# Mutating a nanobody against a Bacillota acyl-ACP thioesterase

The target is an acyl-ACP thioesterase from Bacillota.

Target sequence: MKNSETKEEYEIEYQNVDYYGEYKYSDLLSKLSNLATKNAIEIGLWNESFNGKYGWVLVKQTVKLKRPLLIGEKLTVSTRAKGERKIQYFRTYDLKVNDEVIGGIYSIWTLIDIEKRRIVRPQKVGISIPECEEYPSFVEKYEPLLDIETKKVQTRKVSYSDIDLNKHMNNARYLEWVMDLLPQEKKQDFFIDEMTMHYLKEIAPKSRVDLYYGQEDDCFKIEFKIDDQTHFVISGRFKEKKV

Starting nanobody, numbered sequentially along the chain: QVQLQESGGGLVQAGGSLTLSCAVSGLNFFNYILGWFRQAPGKEREFVAAIIILLGFEYYTDSVKGRFTISRDNAKNTVFLQMNSLKPEDTAVYYCAAGNDFDGTDPYDADYYNYWGQGTQVTVSS

This is the structural model for those sequences.
Amino acid sequence: MKNSETKEEYEIEYQNVDYYGEYKYSDLLSKLSNLATKNAIEIGLWNESFNGKYGWVLVKQTVKLKRPLLIGEKLTVSTRAKGERKIQYFRTYDLKVNDEVIGGIYSIWTLIDIEKRRIVRPQKVGISIPECEEYPSFVEKYEPLLDIETKKVQTRKVSYSDIDLNKHMNNARYLEWVMDLLPQEKKQDFFIDEMTMHYLKEIAPKSRVDLYYGQEDDCFKIEFKIDDQTHFVISGRFKEKKV
Amino acid sequence: QVQLQESGGGLVQAGGSLTLSCAVSGLNFFNYILGWFRQAPGKEREFVAAIIILLGFEYYTDSVKGRFTISRDNAKNTVFLQMNSLKPEDTAVYYCAAGNDFDGTDPYDADYYNYWGQGTQVTVSS
Repeated sequence: MKNSETKEEYEIEYQNVDYYGEYKYSDLLSKLSNLATKNAIEIGLWNESFNGKYGWVLVKQTVKLKRPLLIGEKLTVSTRAKGERKIQYFRTYDLKVNDEVIGGIYSIWTLIDIEKRRIVRPQKVGISIPECEEYPSFVEKYEPLLDIETKKVQTRKVSYSDIDLNKHMNNARYLEWVMDLLPQEKKQDFFIDEMTMHYLKEIAPKSRVDLYYGQEDDCFKIEFKIDDQTHFVISGRFKEKKV
Repeated sequence: QVQLQESGGGLVQAGGSLTLSCAVSGLNFFNYILGWFRQAPGKEREFVAAIIILLGFEYYTDSVKGRFTISRDNAKNTVFLQMNSLKPEDTAVYYCAAGNDFDGTDPYDADYYNYWGQGTQVTVSS
């Protein structure tokens, strides 16, 4: 099984940026998901016969950026499978502009039987895991979530636009809600240079989600809870923008 | 060393509630299914509920659906069983168990759990 890299170059466009002309994390994560799917097909982590029966589920990620990405920049995103540990399968992404690495993502996935709602090992369903090769990536590990006390600050209802084909809140939409919750003044003078997240439990349509926020120094933590159960956790660090 | 320590058992009247806790150490929590089994006197140990820690997928035996809820606190490596609307038939020793057999076998099967706690008694009076 060949463990090859897949990459794509594209321009960051008007619809992809926020109030400050900076690339939205939600749009980045959507592109990452598409690229991961393409690579998985190319290297044999997925084939059409498994459609509707088995699926790769994103569980955890760490994102690091050296700077905000801006409207008009040409971004190259590359991805590779990065090995496995038991039921956890790793994937990395590198982000480049003009051949300079400006960030990266380390993600953790697991394979499920969709109908039975069970974890399955790829080998049991005819998927061969590529050999683990050591190669450098900008983010080489999942970083632990920060231990910051949070308090409930908002309740938000899941809307039609939050739900994707899997009939649950889309993983990229979580970042839309995160960015909406952060103080406006933080977005003006700061960006998130590091963040780590865990998708703990799916969020169903029409759910009412309690949003918790806490900040200590330059770091923050956000939790999405339903009936006091945590469904999503993110923590990260604000860094000053350079002029 | 892997250790599973149950707590929260006791005596409760029918219709009442109890919360069981299972503190887990010595294993990589996210690589496991954590489950609750129970054993009444003179009966075989039976499945109650389980959770796949990595994904939050929950499983329940039919007799407890809607009354029991399994949950987790990942920061404390702890699993909980919230037991509501308790019936005398729920009287048993409740065991916490951990397993990592993901080869497509049913999480309801006790044979796929490698580690077991010592148990906590739950007694439901009429």

Every structure and outcome here is a computational prediction, with no measurement behind it.

## The CDR loops and the target's strands

The first mutant, N100R in CDR3, ranks worse than the starting design. The asparagine only grazes target K86, and with arginine the complex cannot be modelled reliably. Repulsion from the lysine is a possible cause.

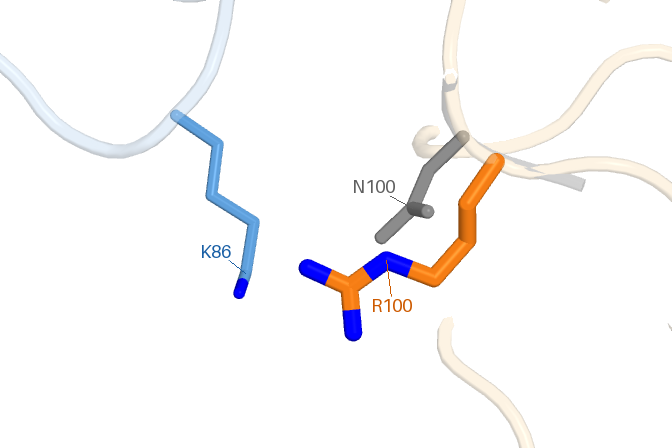
N100R near target K86, with the old side chain gray, the new one orange and target residues blue. Only one of the repeated predictions is pictured each time, with dashes for its possible hydrogen bonds; only those that persist from model to model count as bonds in the text.

L55F, in CDR2, is predicted to diminish binding. The leucine rests against target V57, T110 and I119, whereas the mutant has no dependable placement. A rigid ring may fit this largely nonpolar surface poorly.

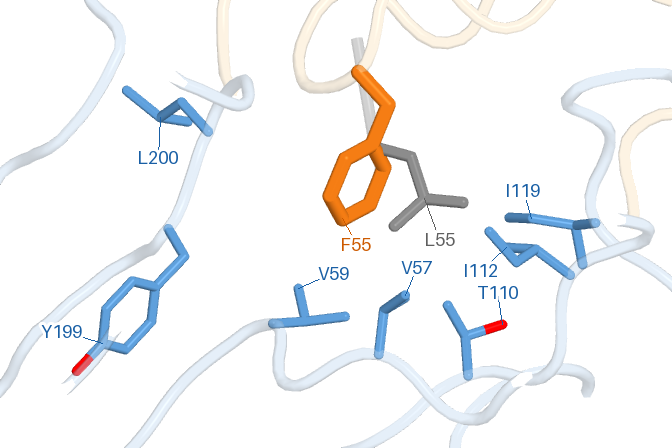
L55F among target V57, T110, I112 and I119.

With L54R, next door, the modelled interface deteriorates. The leucine nestles among target V59, I87, Q88, T110 and I119, where a charge would probably be costly to bury. The mutant's position is uncertain.

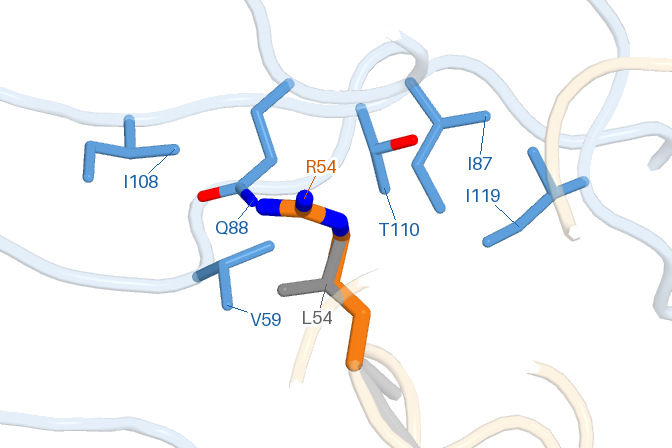
L54R, overlaid on the earlier pose, with target V59, I87, Q88, T110 and I119.

Together, N31R, E58F and D106E rank worse. Originally, N31 in CDR1 touches target K86 and hydrogen-bonds to Q88, while E58 and D106 form salt bridges with target K201 and R118, respectively. No trustworthy pose emerges, and blame cannot be divided among the mutations.

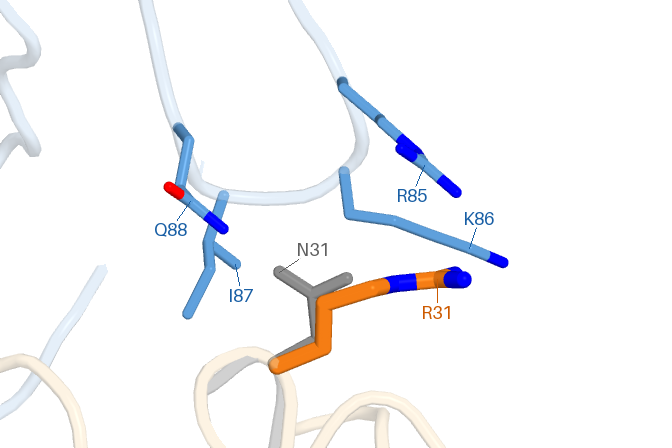
N31R, overlaid on the earlier pose, beside target R85, K86 and Q88.

The mutant combining L55R, N100Y and F102M is expected to be a weaker binder. It replaces the nonpolar leucine, the peripheral asparagine and a CDR3 ring lying against target I87 and I119. Its placement is unresolved, though a charge on the leucine's surface is one plausible liability.

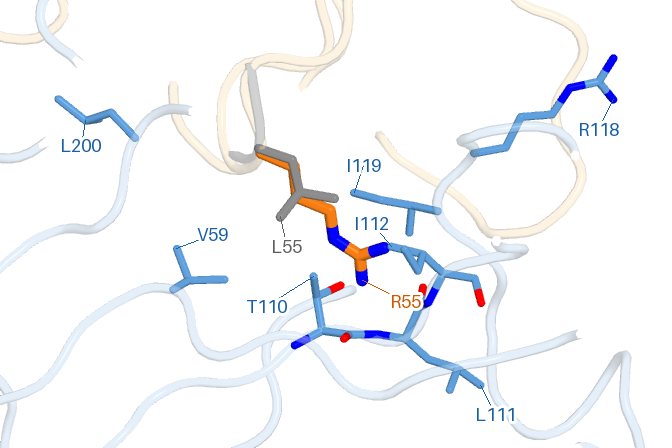
L55R, overlaid on the earlier pose, near target T110, I112 and I119.

L55H also weakens the modelled interaction, again leaving the pose in doubt. Rings, whether polar or nonpolar, seem less suited than leucine to target V57, T110 and I119.

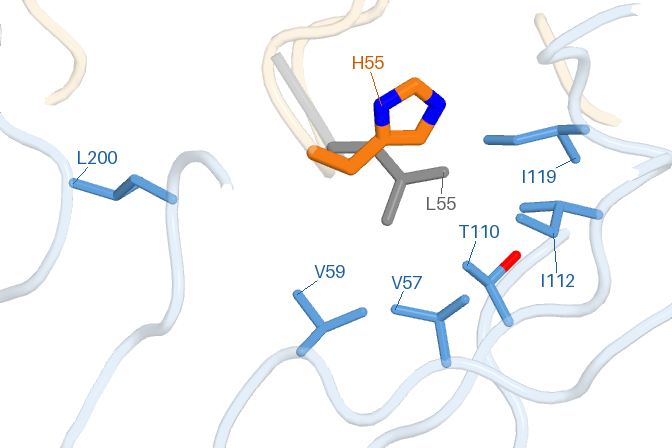
L55H, overlaid on the earlier pose, with target V57, T110 and I119.

## CDR1 and the surrounding charges

N31D ranks far better and replaces the starting design as the running best. Aspartate keeps the contact with target K86 and exchanges the hydrogen bond to Q88 for a salt bridge with R85. Since the side chain hardly changes in size, the gain probably comes from placing a negative charge beside basic residues.

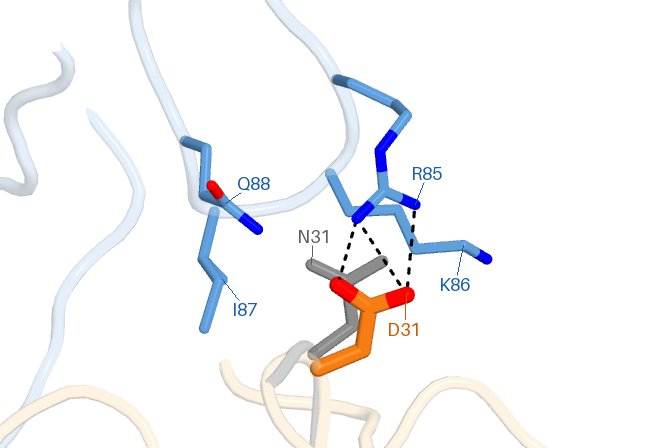
N31D beside target R85, K86 and Q88.

Adding F30T, D106L and P107I makes the modelled interface deteriorate. F30 lies against target H198, whereas threonine only brushes K60, I87 and Q88. In CDR3, the D106 salt bridge and the P107 contact with target R118 both disappear. Binder L55 also leaves target V57, and a new salt bridge from binder D103 to target K124 apparently cannot compensate.

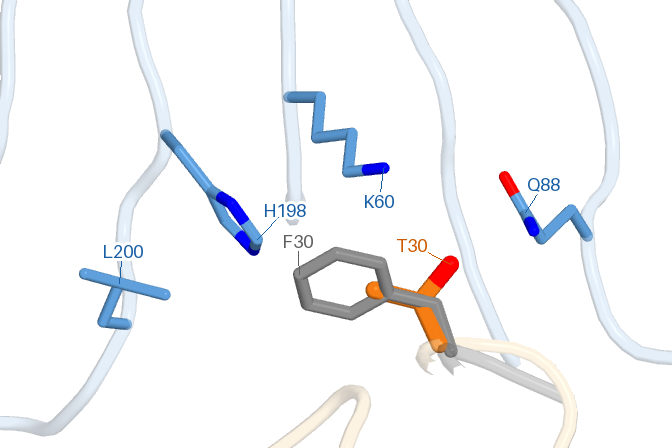
F30T with target K60, Q88 and H198.

## CDR2 and its neighbouring loops

F57W alone ranks worse than the running best. Tryptophan retains phenylalanine's contacts with target I112 and R117 and reaches R118 as well. Binder D31 gains a hydrogen bond to target Q88, while binder L55 loses target V57. These mixed changes do not clearly explain the decline.

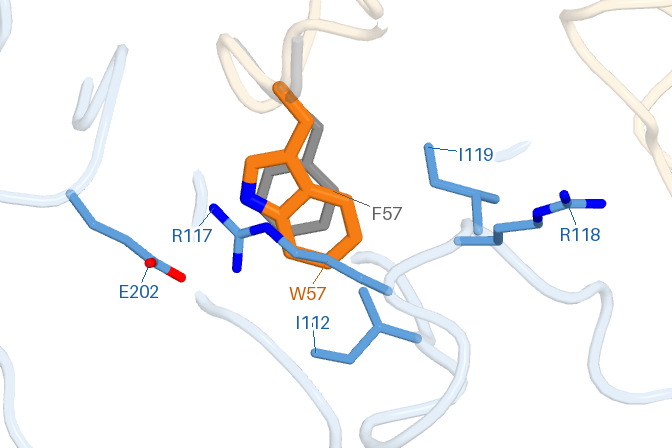
F57W against target I112, R117 and R118.

D31G, L54I and G104D together are predicted to diminish binding greatly. Glycine gives up the aspartate's contacts with target R85 and K86, and isoleucine keeps target V59 and I87 but loses Q88 and T110. Meanwhile D104, replacing a barely engaged glycine, pairs with target K124, and binder F30 gains target V59 and K60. Losing D31 probably matters, given its earlier benefit, but this mutant does not isolate it.

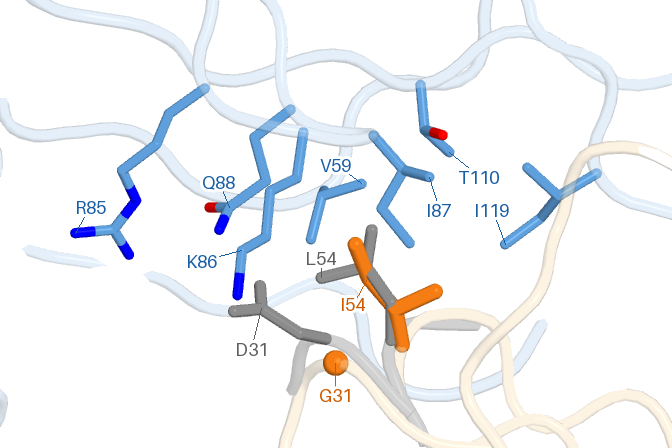
L54I and D31G with target V59, R85, K86, I87, Q88 and T110.

I52L leaves the ranking essentially unchanged and is not carried forward. Either isomer touches target I119. Binder F30 picks up target L200, while binder D31 and L55 lose target K86 and I119, respectively, so the shifts may roughly cancel.

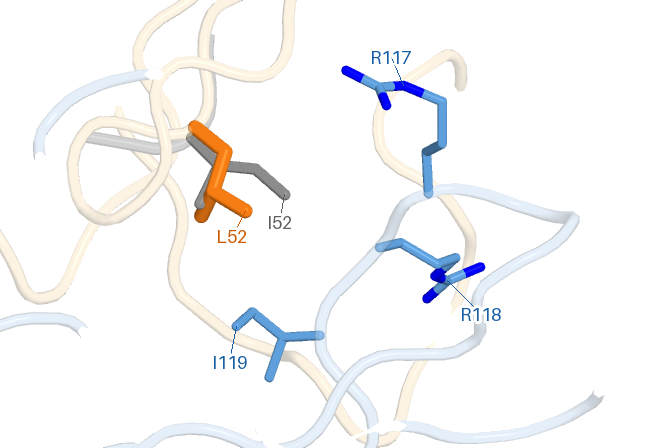
I52L next to target I119.

With L55K, Y59E and D103E, the modelled interaction gets much weaker. The mutations put a charge on the leucine's nonpolar surface, remove the tyrosine that hydrogen-bonds to the backbone of target R117, and lengthen the aspartate that engages target R121 and K124. Any could contribute, and the mutant cannot be positioned with confidence.

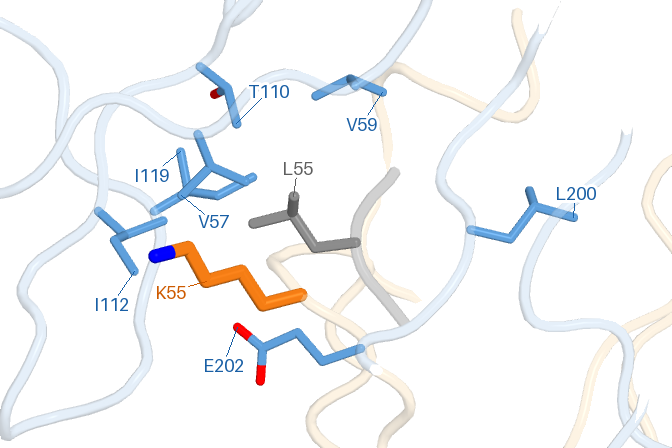
L55K, overlaid on the earlier pose, among target V57, T110 and I119.

## The loops around target K60, R118 and I119

The combination of F30E, F57W and P107F is predicted to boost binding and becomes the running best, retaining D31. Residue 30 trades its contact with target H198 for a salt bridge with K60. Tryptophan again adds target R118 to I112 and R117, F107 takes over proline's contact with R118, and binder L55 again loses target V57. Because F57W alone ranks worse, the gain presumably depends on F30E, P107F or their interplay with it.

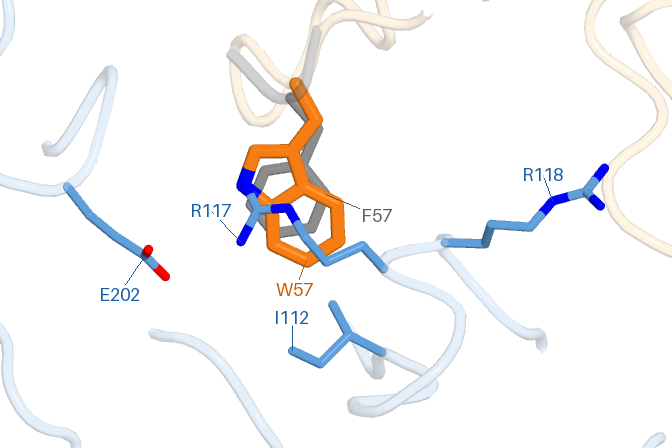
F57W in the triple mutant, with target I112, R117 and R118.

F102L ranks worse than this new running best. Leucine touches target I87 and I119 just as phenylalanine does, so contacts alone offer no explanation. The broader ring may cover these isoleucines more fully.

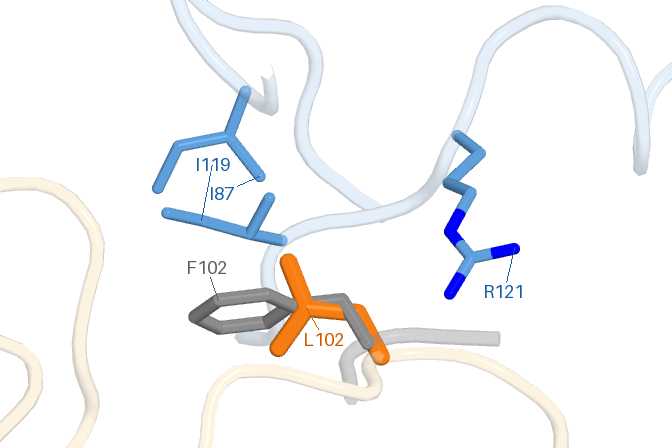
F102L with target I87, I119 and R121.

T105D, also in CDR3, is expected to give a weaker binder. Threonine has no persistent partner in the running best, and aspartate forms a salt bridge with target R118. The contacts leave this decline unexplained, and show that an extra ion pair need not help.

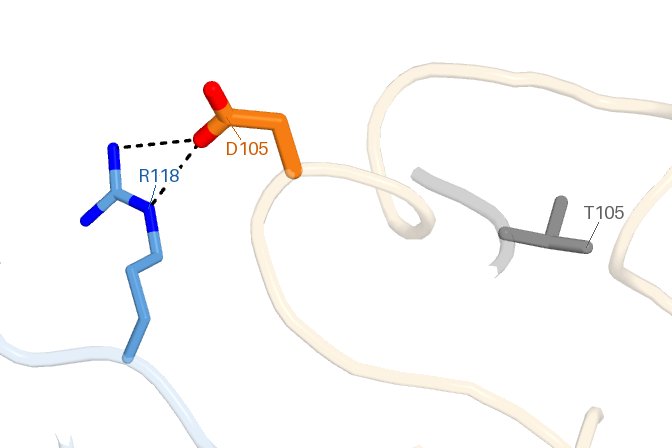
T105D beside target R118, with the old binder overlaid on the new pose.

## The interface as a whole

The best design overall carries F30E, N31D, F57W and P107F. It ranks far better than the start, and its interface is predicted with confidence.

Final sequence: QVQLQESGGGLVQAGGSLTLSCAVSGLNFEDYILGWFRQAPGKEREFVAAIIILLGWEYYTDSVKGRFTISRDNAKNTVFLQMNSLKPEDTAVYYCAAGNDFDGTDFYDADYYNYWGQGTQVTVSS

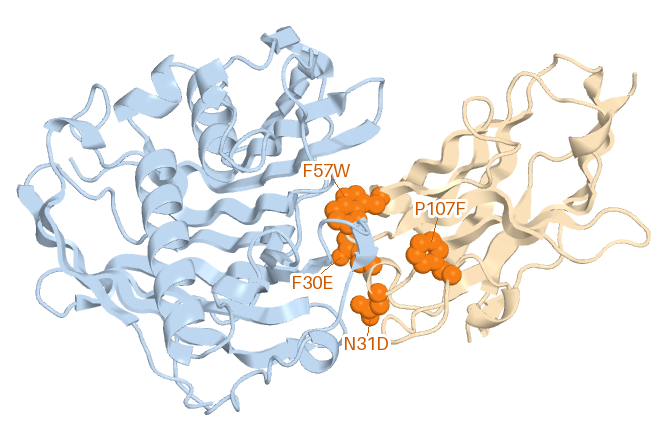
The final complex, with the target pale blue, the binder pale orange and side chains that differ from the start as orange spheres.

The predictions favor a nonpolar centre bordered by well-placed acids. Binder L54, L55 and F102, helped by isoleucine or leucine at 52, cover the patch formed by target V59, I87, T110 and I119. Aspartate at binder position 31, facing target R85 and K86, is the clearest single gain. Binder E30, E58 and D103 pair with target K60, K201 and R121, respectively, and binder Y59 and R72 hydrogen-bond to the target backbone, although none of these is tested alone. The binder's aromatic W57 and F107 lie against target R118, but are supported only as a set with E30.

The predictions argue against rings or positive charges at binder position 55, arginine at 54 or 100, and leucine at 102. Nor do they reward acids everywhere on this basic surface, as aspartate at 105 ranks worse despite its salt bridge.